The target is Ferredoxin-2, a small iron-sulfur protein of the kind that carries electrons. Its site here is a patch of loops and helices where valines, prolines and exposed backbone lie among acidic side chains. The binder is a nanobody of 118 residues.

Here is the target: MTYVVTDNCIACKYTDCVEVCPVDCFYEGENTLVIHPDECIDCGVCEPECPADAIRPDTEPGMEDWVEFNRTYASQWPVITIKKDPMPDHKKYDGETGKREKYFSPNPGTGD

And here is the starting design: QVQLVESGGGLVQAGGSLRLSCAASGSIDSILLTGWYRQAPGKERELVAAILDATGYTYYADSVKGRFTISRDNAKNTVYLQMNSLKPEDTAVYYCAARVRGERYPYWGQGTQVTVSS

Computed backbone of the complex, before any changes:
């Protein structure tokens, strides 16, 4: 069981969540974050920290594709443990749906 | 800088209770999460309970759910771990740790020994 980062993070990337993770299992993309599902201890402390409500438990219906999305990129992207500024246009994209198909970048972020 | 001092460990019989304290000093307003970890001889350190500073959200490992309670006293800047129904398997050194805004690594206390006899 794990938490995963979902669509609401894309193009916003608030990063409030990363500093509370006790196992440092967040990885940074160019315009979103992911959780490594196999490193996550299912503690849930990150969920209330996200302003965009982007972090969900894998037990929520419909999360299977998001689990694999997180696993795919967590193996490729650098670790992030310190909060950064959000994406420049985050207010424009906050609350928009379907961002994975429209805006997602597979490129890595800079990490720590 | 944050400094953490644990207290309250000791020897207790199975079924008994202990309360651990983690007193924080220094730049305490920057603390985001306080956790209790334990490490038994020959085992890896494991997180047993945590509390978010801002919301009071709590986490418990499955092995301690229903028996341990984490809480915070803001007036004393102290986080507690109430340990009830103790088992020999709970025997370990217990450490508190704090994750702090803008810092990569948590601050750790010195540890306090808890020994549960059968």
């Amino acid at each position: 069981m794990t938490y995963v980062v979902t669509d609401n993070c894309i193009a916003c990337k608030y990063t409030d969540c990363v500093e509370v993770c006790p196992v440092d299992c967040f990885y940074e993309g160019e315009n979103t974050l992911v959780i490594h599902p196999d490193e996550c201890i299912d503690c849930g402390v990150c969920e209330p920290e996200c302003p965009a409500d982007a972090i969900r438990p894998d037990t929520e219906p419909g999360m299977e594709d998001w689990v694999e999305f997180n696993r795919t990129y967590a193996s490729q992207w650098p670790v992030i443990t310190i909060k950064k500024d959000p994406m420049p246009d985050h207010k424009k994209y906050d609350g928009e749906t379907g961002k994975r198909e429209k805006y997602f970048s597979p490129n890595p972020g800079t990490g720590d | 800088q944050v400094q953490l001092v644990e207290s309250g460990g000791g020897l207790v019989q199975a079924g008994g209770s202990l309360r651990l304290s983690c007193a924080a000093s220094g730049s305490i307003d920057s603390i985001l999460l306080t956790g209790w970890y334990r490490q038994a001889p020959g085992k890896e350190r494991e997180l047993v309970a945590a509390i978010l500073d801002a919301t009071g959200y709590t986490y418990y490992a499955d092995s301690v759910k229903g028996r341990f309670t984490i809480s915070r006293d803001n007036a004393k800047n102290t986080v507690y771990l109430q340990m009830n129904s103790l088992k020999p398997e709970d025997t370990a050194v217990y450490y508190c740790a704090a994750r702090v805004r803008g810092e990569r690594y948590p601050y750790w206390g010195q540890g306090t020994q808890v020994t549960v006899s059968s």

Residues are numbered sequentially along each chain, not by an antibody scheme. Every structure and outcome we discuss comes from computation, and none from an assay. Each variant is compared with the baseline, meaning the best design so far.

Take L52K first. The binder's Leu52, in CDR2, rests against the target's Val20, Val45 and Glu49. Is the edit worth making? Probably not; binding is predicted to fall. The variant cannot be placed on the target with confidence. Although Glu49 offers an opposite charge, a lysine probably sits poorly beside the nonpolar valines.

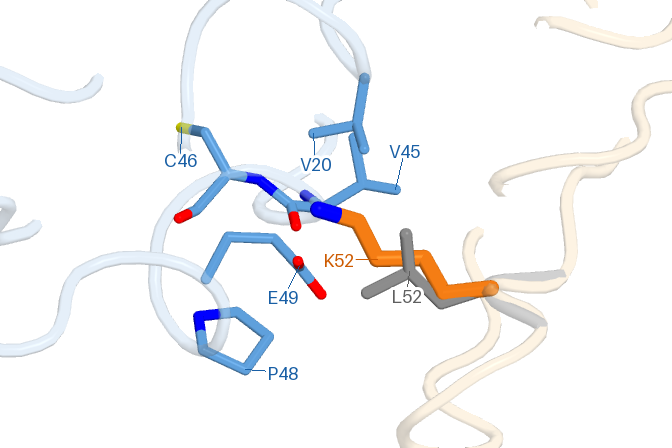
L52K is laid onto the baseline pose near target Val20, Val45 and Glu49, with the old side chain gray, the new one orange and target residues blue. These views use one predicted model apiece and draw its polar contacts as dashes; some don't hold up in repeat predictions, and the text doesn't count them.

The binder's Tyr105, in CDR3, has no consistent contact with the target. How does Y105L fare against the baseline? About equally, by prediction. Leucine finds no steady partner either, which suggests that this side chain lies outside the interface. We keep tyrosine.

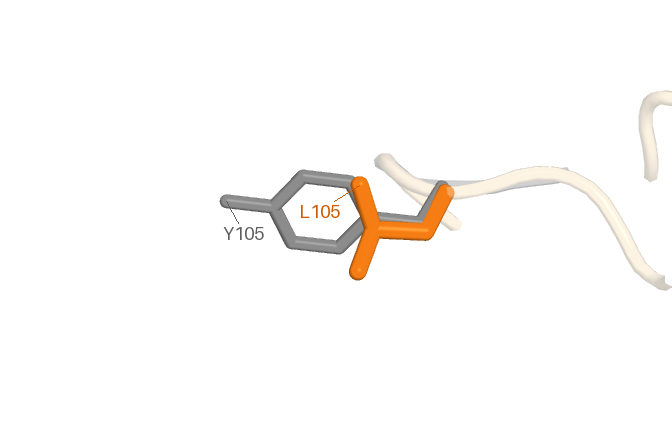
Y105L is shown with no target residue near enough to draw.

Gly102, in the binder's CDR3, hydrogen bonds through its backbone to the target's Glu19. Is G102K harmful or helpful? Neither, in the computed comparison. Lysine keeps that bond, as a backbone interaction allows, and the binder's Tyr37 gains a hydrogen bond to the backbone of target Pro22. The added contact brings no evident advantage, so glycine stays.

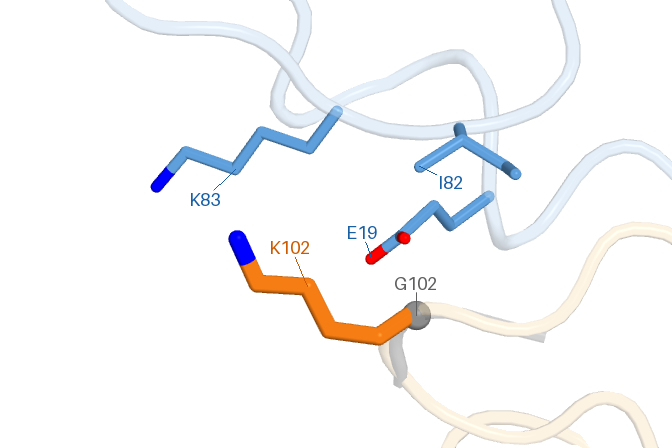
G102K appears beside target Glu19, Ile82 and Lys83.

Now consider R99G. The binder's Arg99, in CDR3, hydrogen bonds to the backbone of target Glu19 and Cys21, lies against Val20 and Cys21, and forms a salt bridge with Asp24. Is glycine worth having here? Probably not; a large loss of binding is predicted. No reliable pose emerges, presumably because glycine has no side chain to supply those interactions.

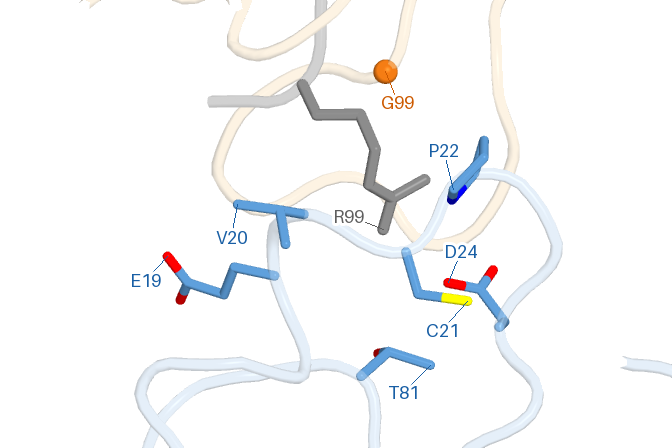
R99G is shown with target Glu19, Val20, Cys21 and Asp24.

How does R99V fare, with valine replacing the same arginine and its reach to the target's backbone and Asp24? It is predicted to fare worse. Its placement is uncertain, but we can reason that a short hydrocarbon side chain supplies neither hydrogen bonds nor a charge.

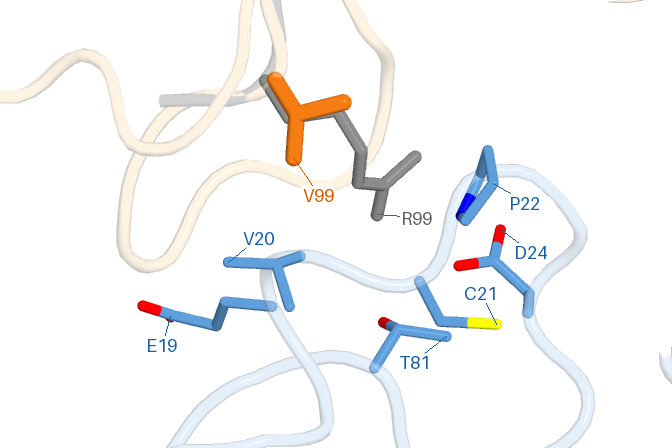
R99V is overlaid on the baseline pose near target Glu19, Cys21 and Asp24.

Move to CDR1, where the binder's Leu32 leans on target Glu19 and Val20. Is L32D harmful or helpful? Very harmful, the prediction says. The variant has no dependable pose. A likely explanation is that aspartate gives up nonpolar contact while bringing a negative charge toward Glu19.

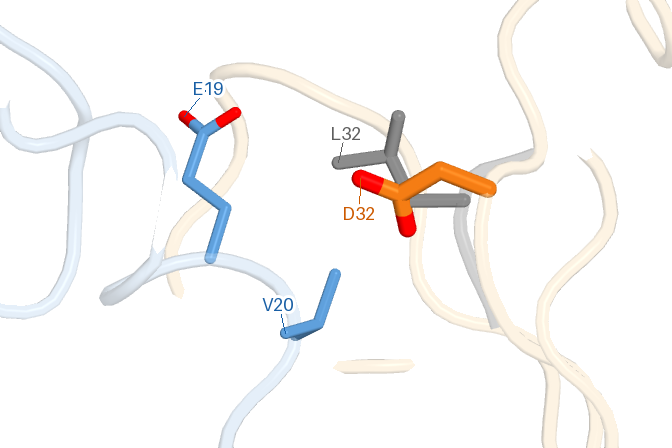
L32D is laid onto the baseline pose beside target Glu19 and Val20.

The binder's Arg101, in CDR3, only grazes target Glu19. Is R101D worth it? Not for binding; no change is expected. Aspartate now sits close to the like charge of Glu19, and the contacts do not explain why this is tolerated. Arginine remains in the baseline.

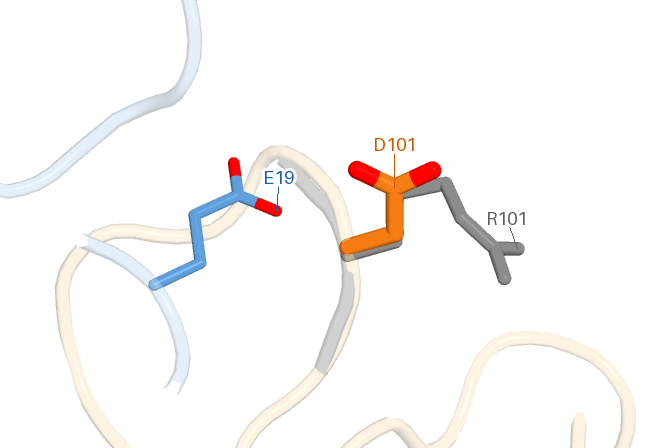
R101D is shown next to target Glu19.

Return to the binder's Arg99, with its bonds to the target's backbone and its bridge to Asp24. How does R99K compare? It is predicted to fare about equally. Lysine keeps the salt bridge and the hydrogen bond to Cys21, and lies along Glu19, Val20 and Cys21, though the bond to Glu19 goes. The binder's Arg104 also settles against target Asp112. A long, positive side chain seems to be what position 99 needs, and we retain arginine.

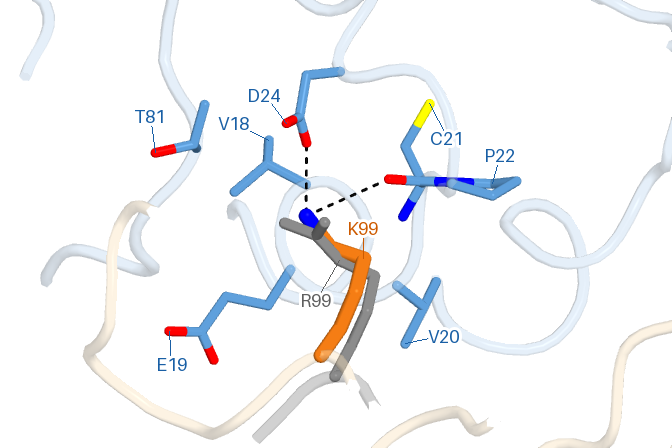
R99K appears among target Glu19, Val20, Cys21 and Asp24.

What about L52F, which puts a ring where the binder's leucine meets target Val20, Val45 and Glu49: harmful or helpful? Harmful, by prediction. There is no trustworthy pose to inspect. Phenylalanine is nonpolar too, but may be too bulky for this spot.

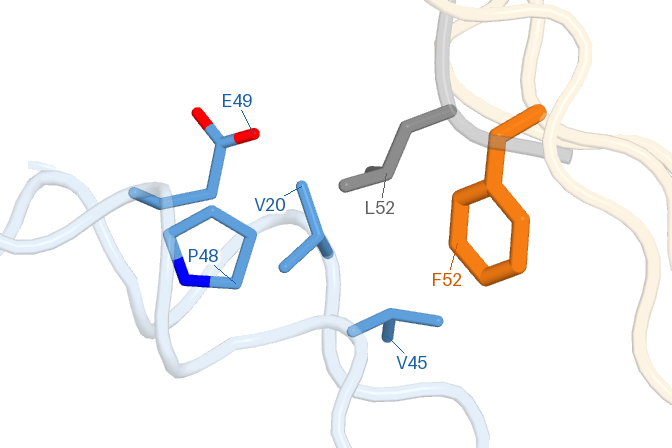
L52F is shown with target Val20, Val45, Pro48 and Glu49.

L52M offers a flexible, unbranched side chain to those same target valines and Glu49. Is it worth the swap? Probably not; weaker binding is expected. The binder's placement is again unsure. Methionine is close to leucine in size, so bulk alone is unlikely to explain this position.

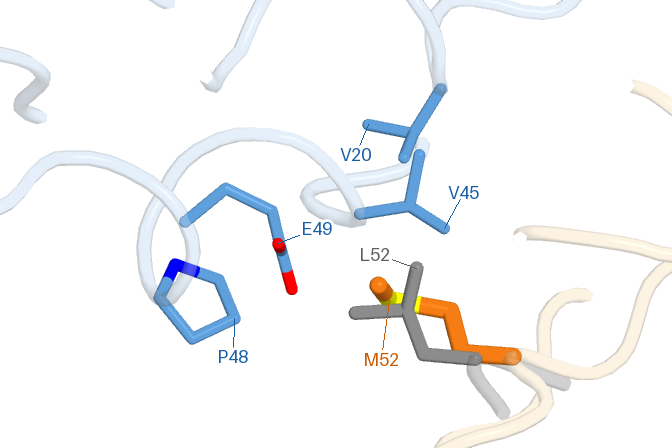
L52M appears near target Val20, Val45, Pro48 and Glu49.

The binder's Glu103, in CDR3, just brushes target Glu19 and Ile82. How does E103M fare? About the same as the baseline, as computed. Methionine makes no lasting contact. Removing an acid near an acidic target sounds useful, but this one may be too peripheral to matter, and the edit is not kept.

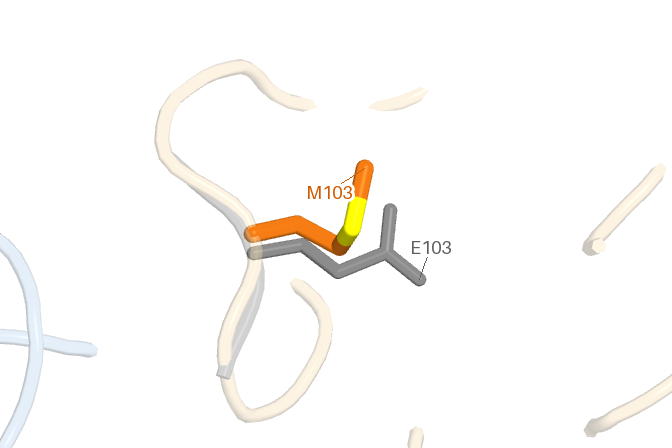
E103M is shown without target residues, none being close enough to draw.

Isoleucine has the same atoms as leucine. At the binder's contact with target Val20, Val45 and Glu49, is L52I harmful or helpful? Harmful to predicted binding, apparently. This variant also lacks a convincing pose. With lysine, phenylalanine, methionine and isoleucine all falling short, the fit seems to depend on leucine's particular shape.

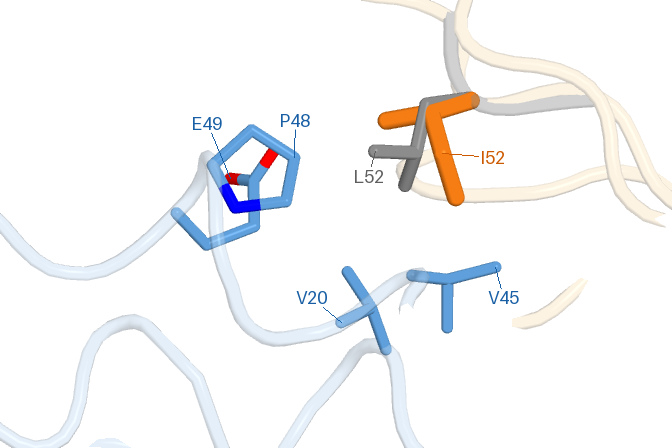
L52I is overlaid on the baseline pose near target Val20, Val45 and Glu49.

The binder's Thr55, in CDR2, has no regular partner on the target. Is T55V worth making? Probably, yes. A gain in binding is predicted. Valine now rests on target Pro48. Trading a hydroxyl for a methyl preserves the shape and plausibly suits proline's nonpolar ring. This variant becomes the baseline.

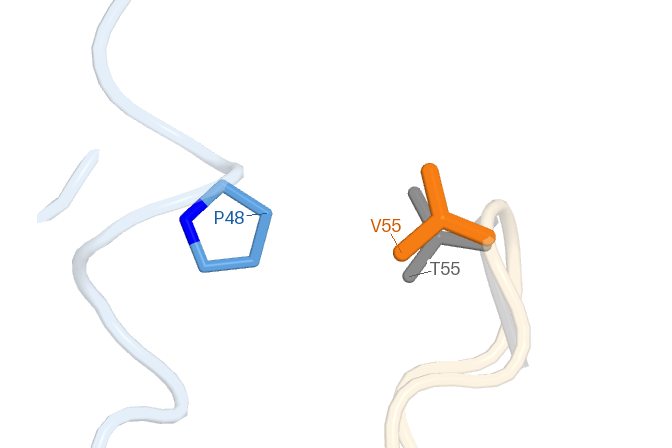
T55V is shown beside target Pro48.

Next door, the binder's Ala54 likewise makes no steady contact. How does A54R fare against the new baseline? Far better, by prediction. Arginine hydrogen bonds to the backbone of target Pro48 and forms a salt bridge with Glu49. Its length and charge probably let it engage groups that alanine cannot reach. The baseline now carries A54R/T55V.

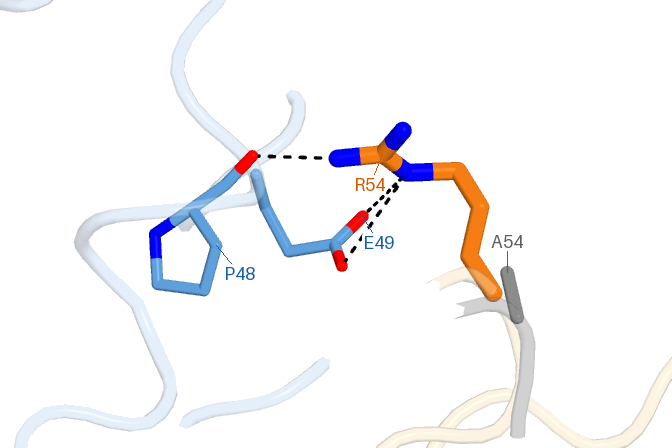
A54R appears with target Pro48 and Glu49.

R54I replaces that arginine, bonded to target Pro48 and Glu49, with a branched hydrocarbon. Harmful or helpful? Strongly harmful, as modelled. Isoleucine holds no stable contact, and the binder's Val55 loses its touch on Pro48. The arginine may therefore help seat its neighbour as well as make bonds of its own.

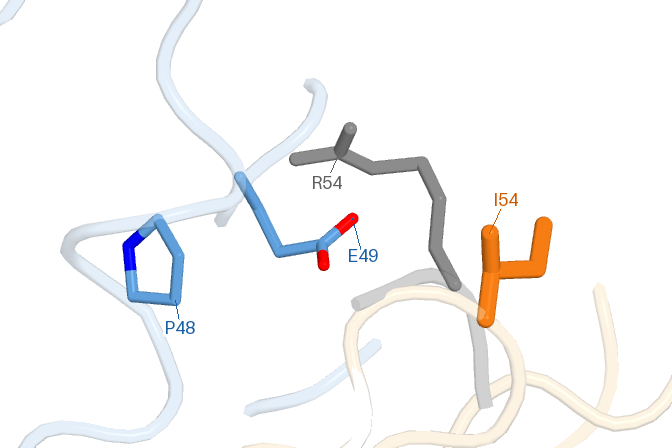
R54I is shown near target Pro48 and Glu49.

The binder's Tyr105 still has no consistent target contact. With CDR2 changed, is Y105L worth it now? Not for binding; the prediction is about the same. Leucine again stays unengaged, so the CDR2 edits do not appear to draw this position into the interface.

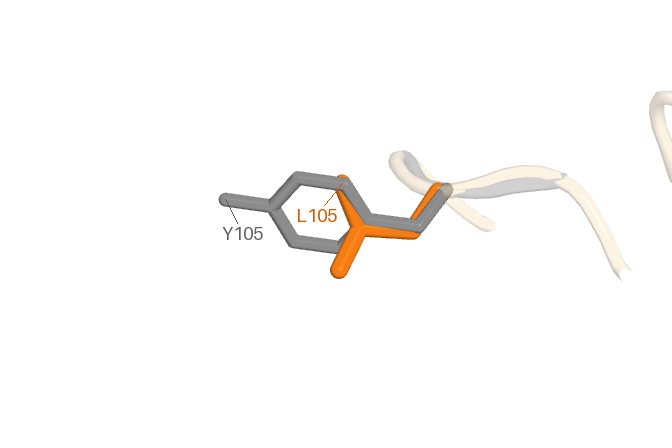
Y105L is shown on the A54R/T55V baseline, with no target residue in drawing range.

In this baseline, the binder's Arg99 bonds to the backbone of target Glu19, touches Val20 and Cys21, and pairs with Asp24. How does R99I fare? Far worse, according to the prediction. No pose can be assigned with confidence. Like glycine and valine, isoleucine lacks the reach and charge that arginine and lysine share, which is the likely reason.

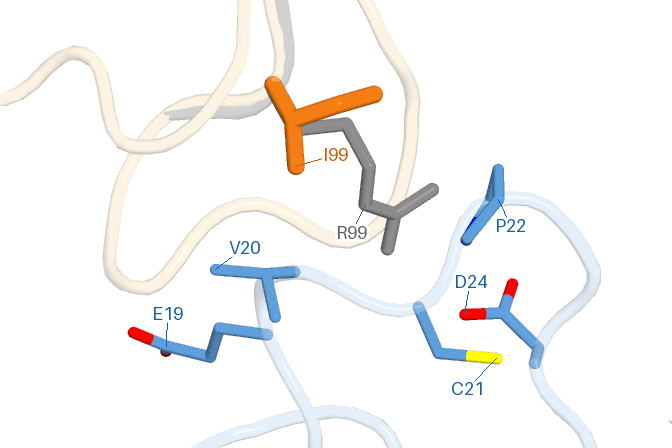
R99I is laid onto the baseline pose near target Glu19, Val20, Cys21 and Asp24.

The binder's Val55 sits against target Pro48. Is the slightly larger side chain of V55L harmful or helpful? Harmful, with a large predicted loss. Leucine still touches Pro48, but the binder's Arg54 loses its hydrogen bond to that residue's backbone. The longer side chain may nudge the loop out of position.

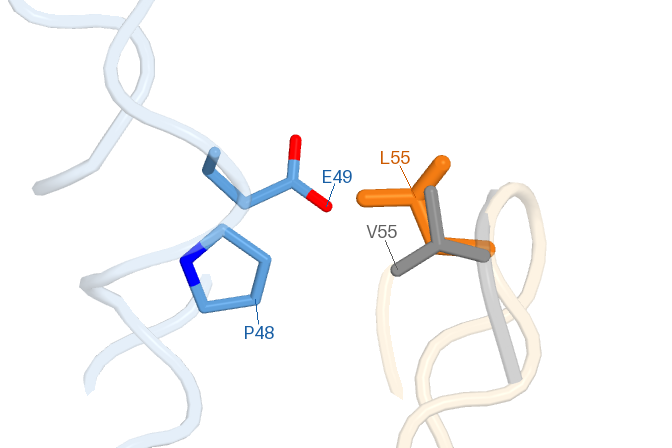
V55L appears beside target Pro48 and Glu49.

The binder's Arg104, in CDR3, lies against target Thr81 and forms a salt bridge with Asp112. Is R104F worth trying? Probably not; binding is predicted to drop steeply. Phenylalanine touches both residues but cannot make the salt bridge, which suggests that charge matters here more than contact alone.

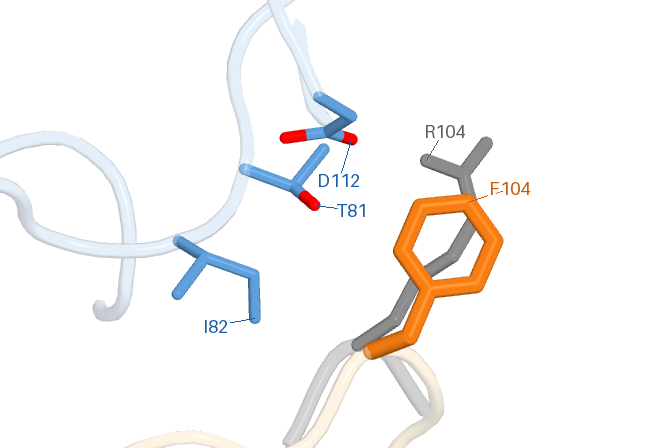
R104F is shown with target Thr81, Ile82 and Asp112.

The best design overall is A54R/T55V, which has a confidently modelled interface and is predicted to bind far better than the start.

Its sequence is: QVQLVESGGGLVQAGGSLRLSCAASGSIDSILLTGWYRQAPGKERELVAAILDRVGYTYYADSVKGRFTISRDNAKNTVYLQMNSLKPEDTAVYYCAARVRGERYPYWGQGTQVTVSS

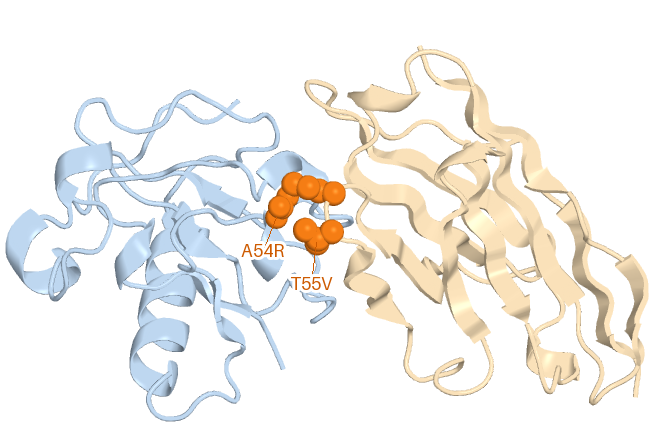
The whole final complex shows the target in pale blue and the binder in pale orange, with the A54R/T55V side chains as orange spheres.

So what does this target want from a binder? The predictions favor long, positive side chains placed where they can pair with its acids: binder Arg54 with target Glu49, arginine or lysine at 99 with Asp24, and Arg104 with Asp112. Those at 54 and 99 also bond to the target's backbone. Placement seems to count for more than net charge, since charge changes at binder positions 101, 102 and 103 leave predicted binding about level.

The predictions also favor closely fitted nonpolar side chains: binder Leu32 against target Glu19, Leu52 against Val20 and Val45, and Val55 on Pro48. The binder's Leu33, Leu47, Tyr57 and Tyr59 contact the target too, but no variant tests them. What the predictions warn against is an uncharged residue at 54, 99 or 104, an acid at 32, and the assumption that one nonpolar side chain can stand in for another at 52 or 55.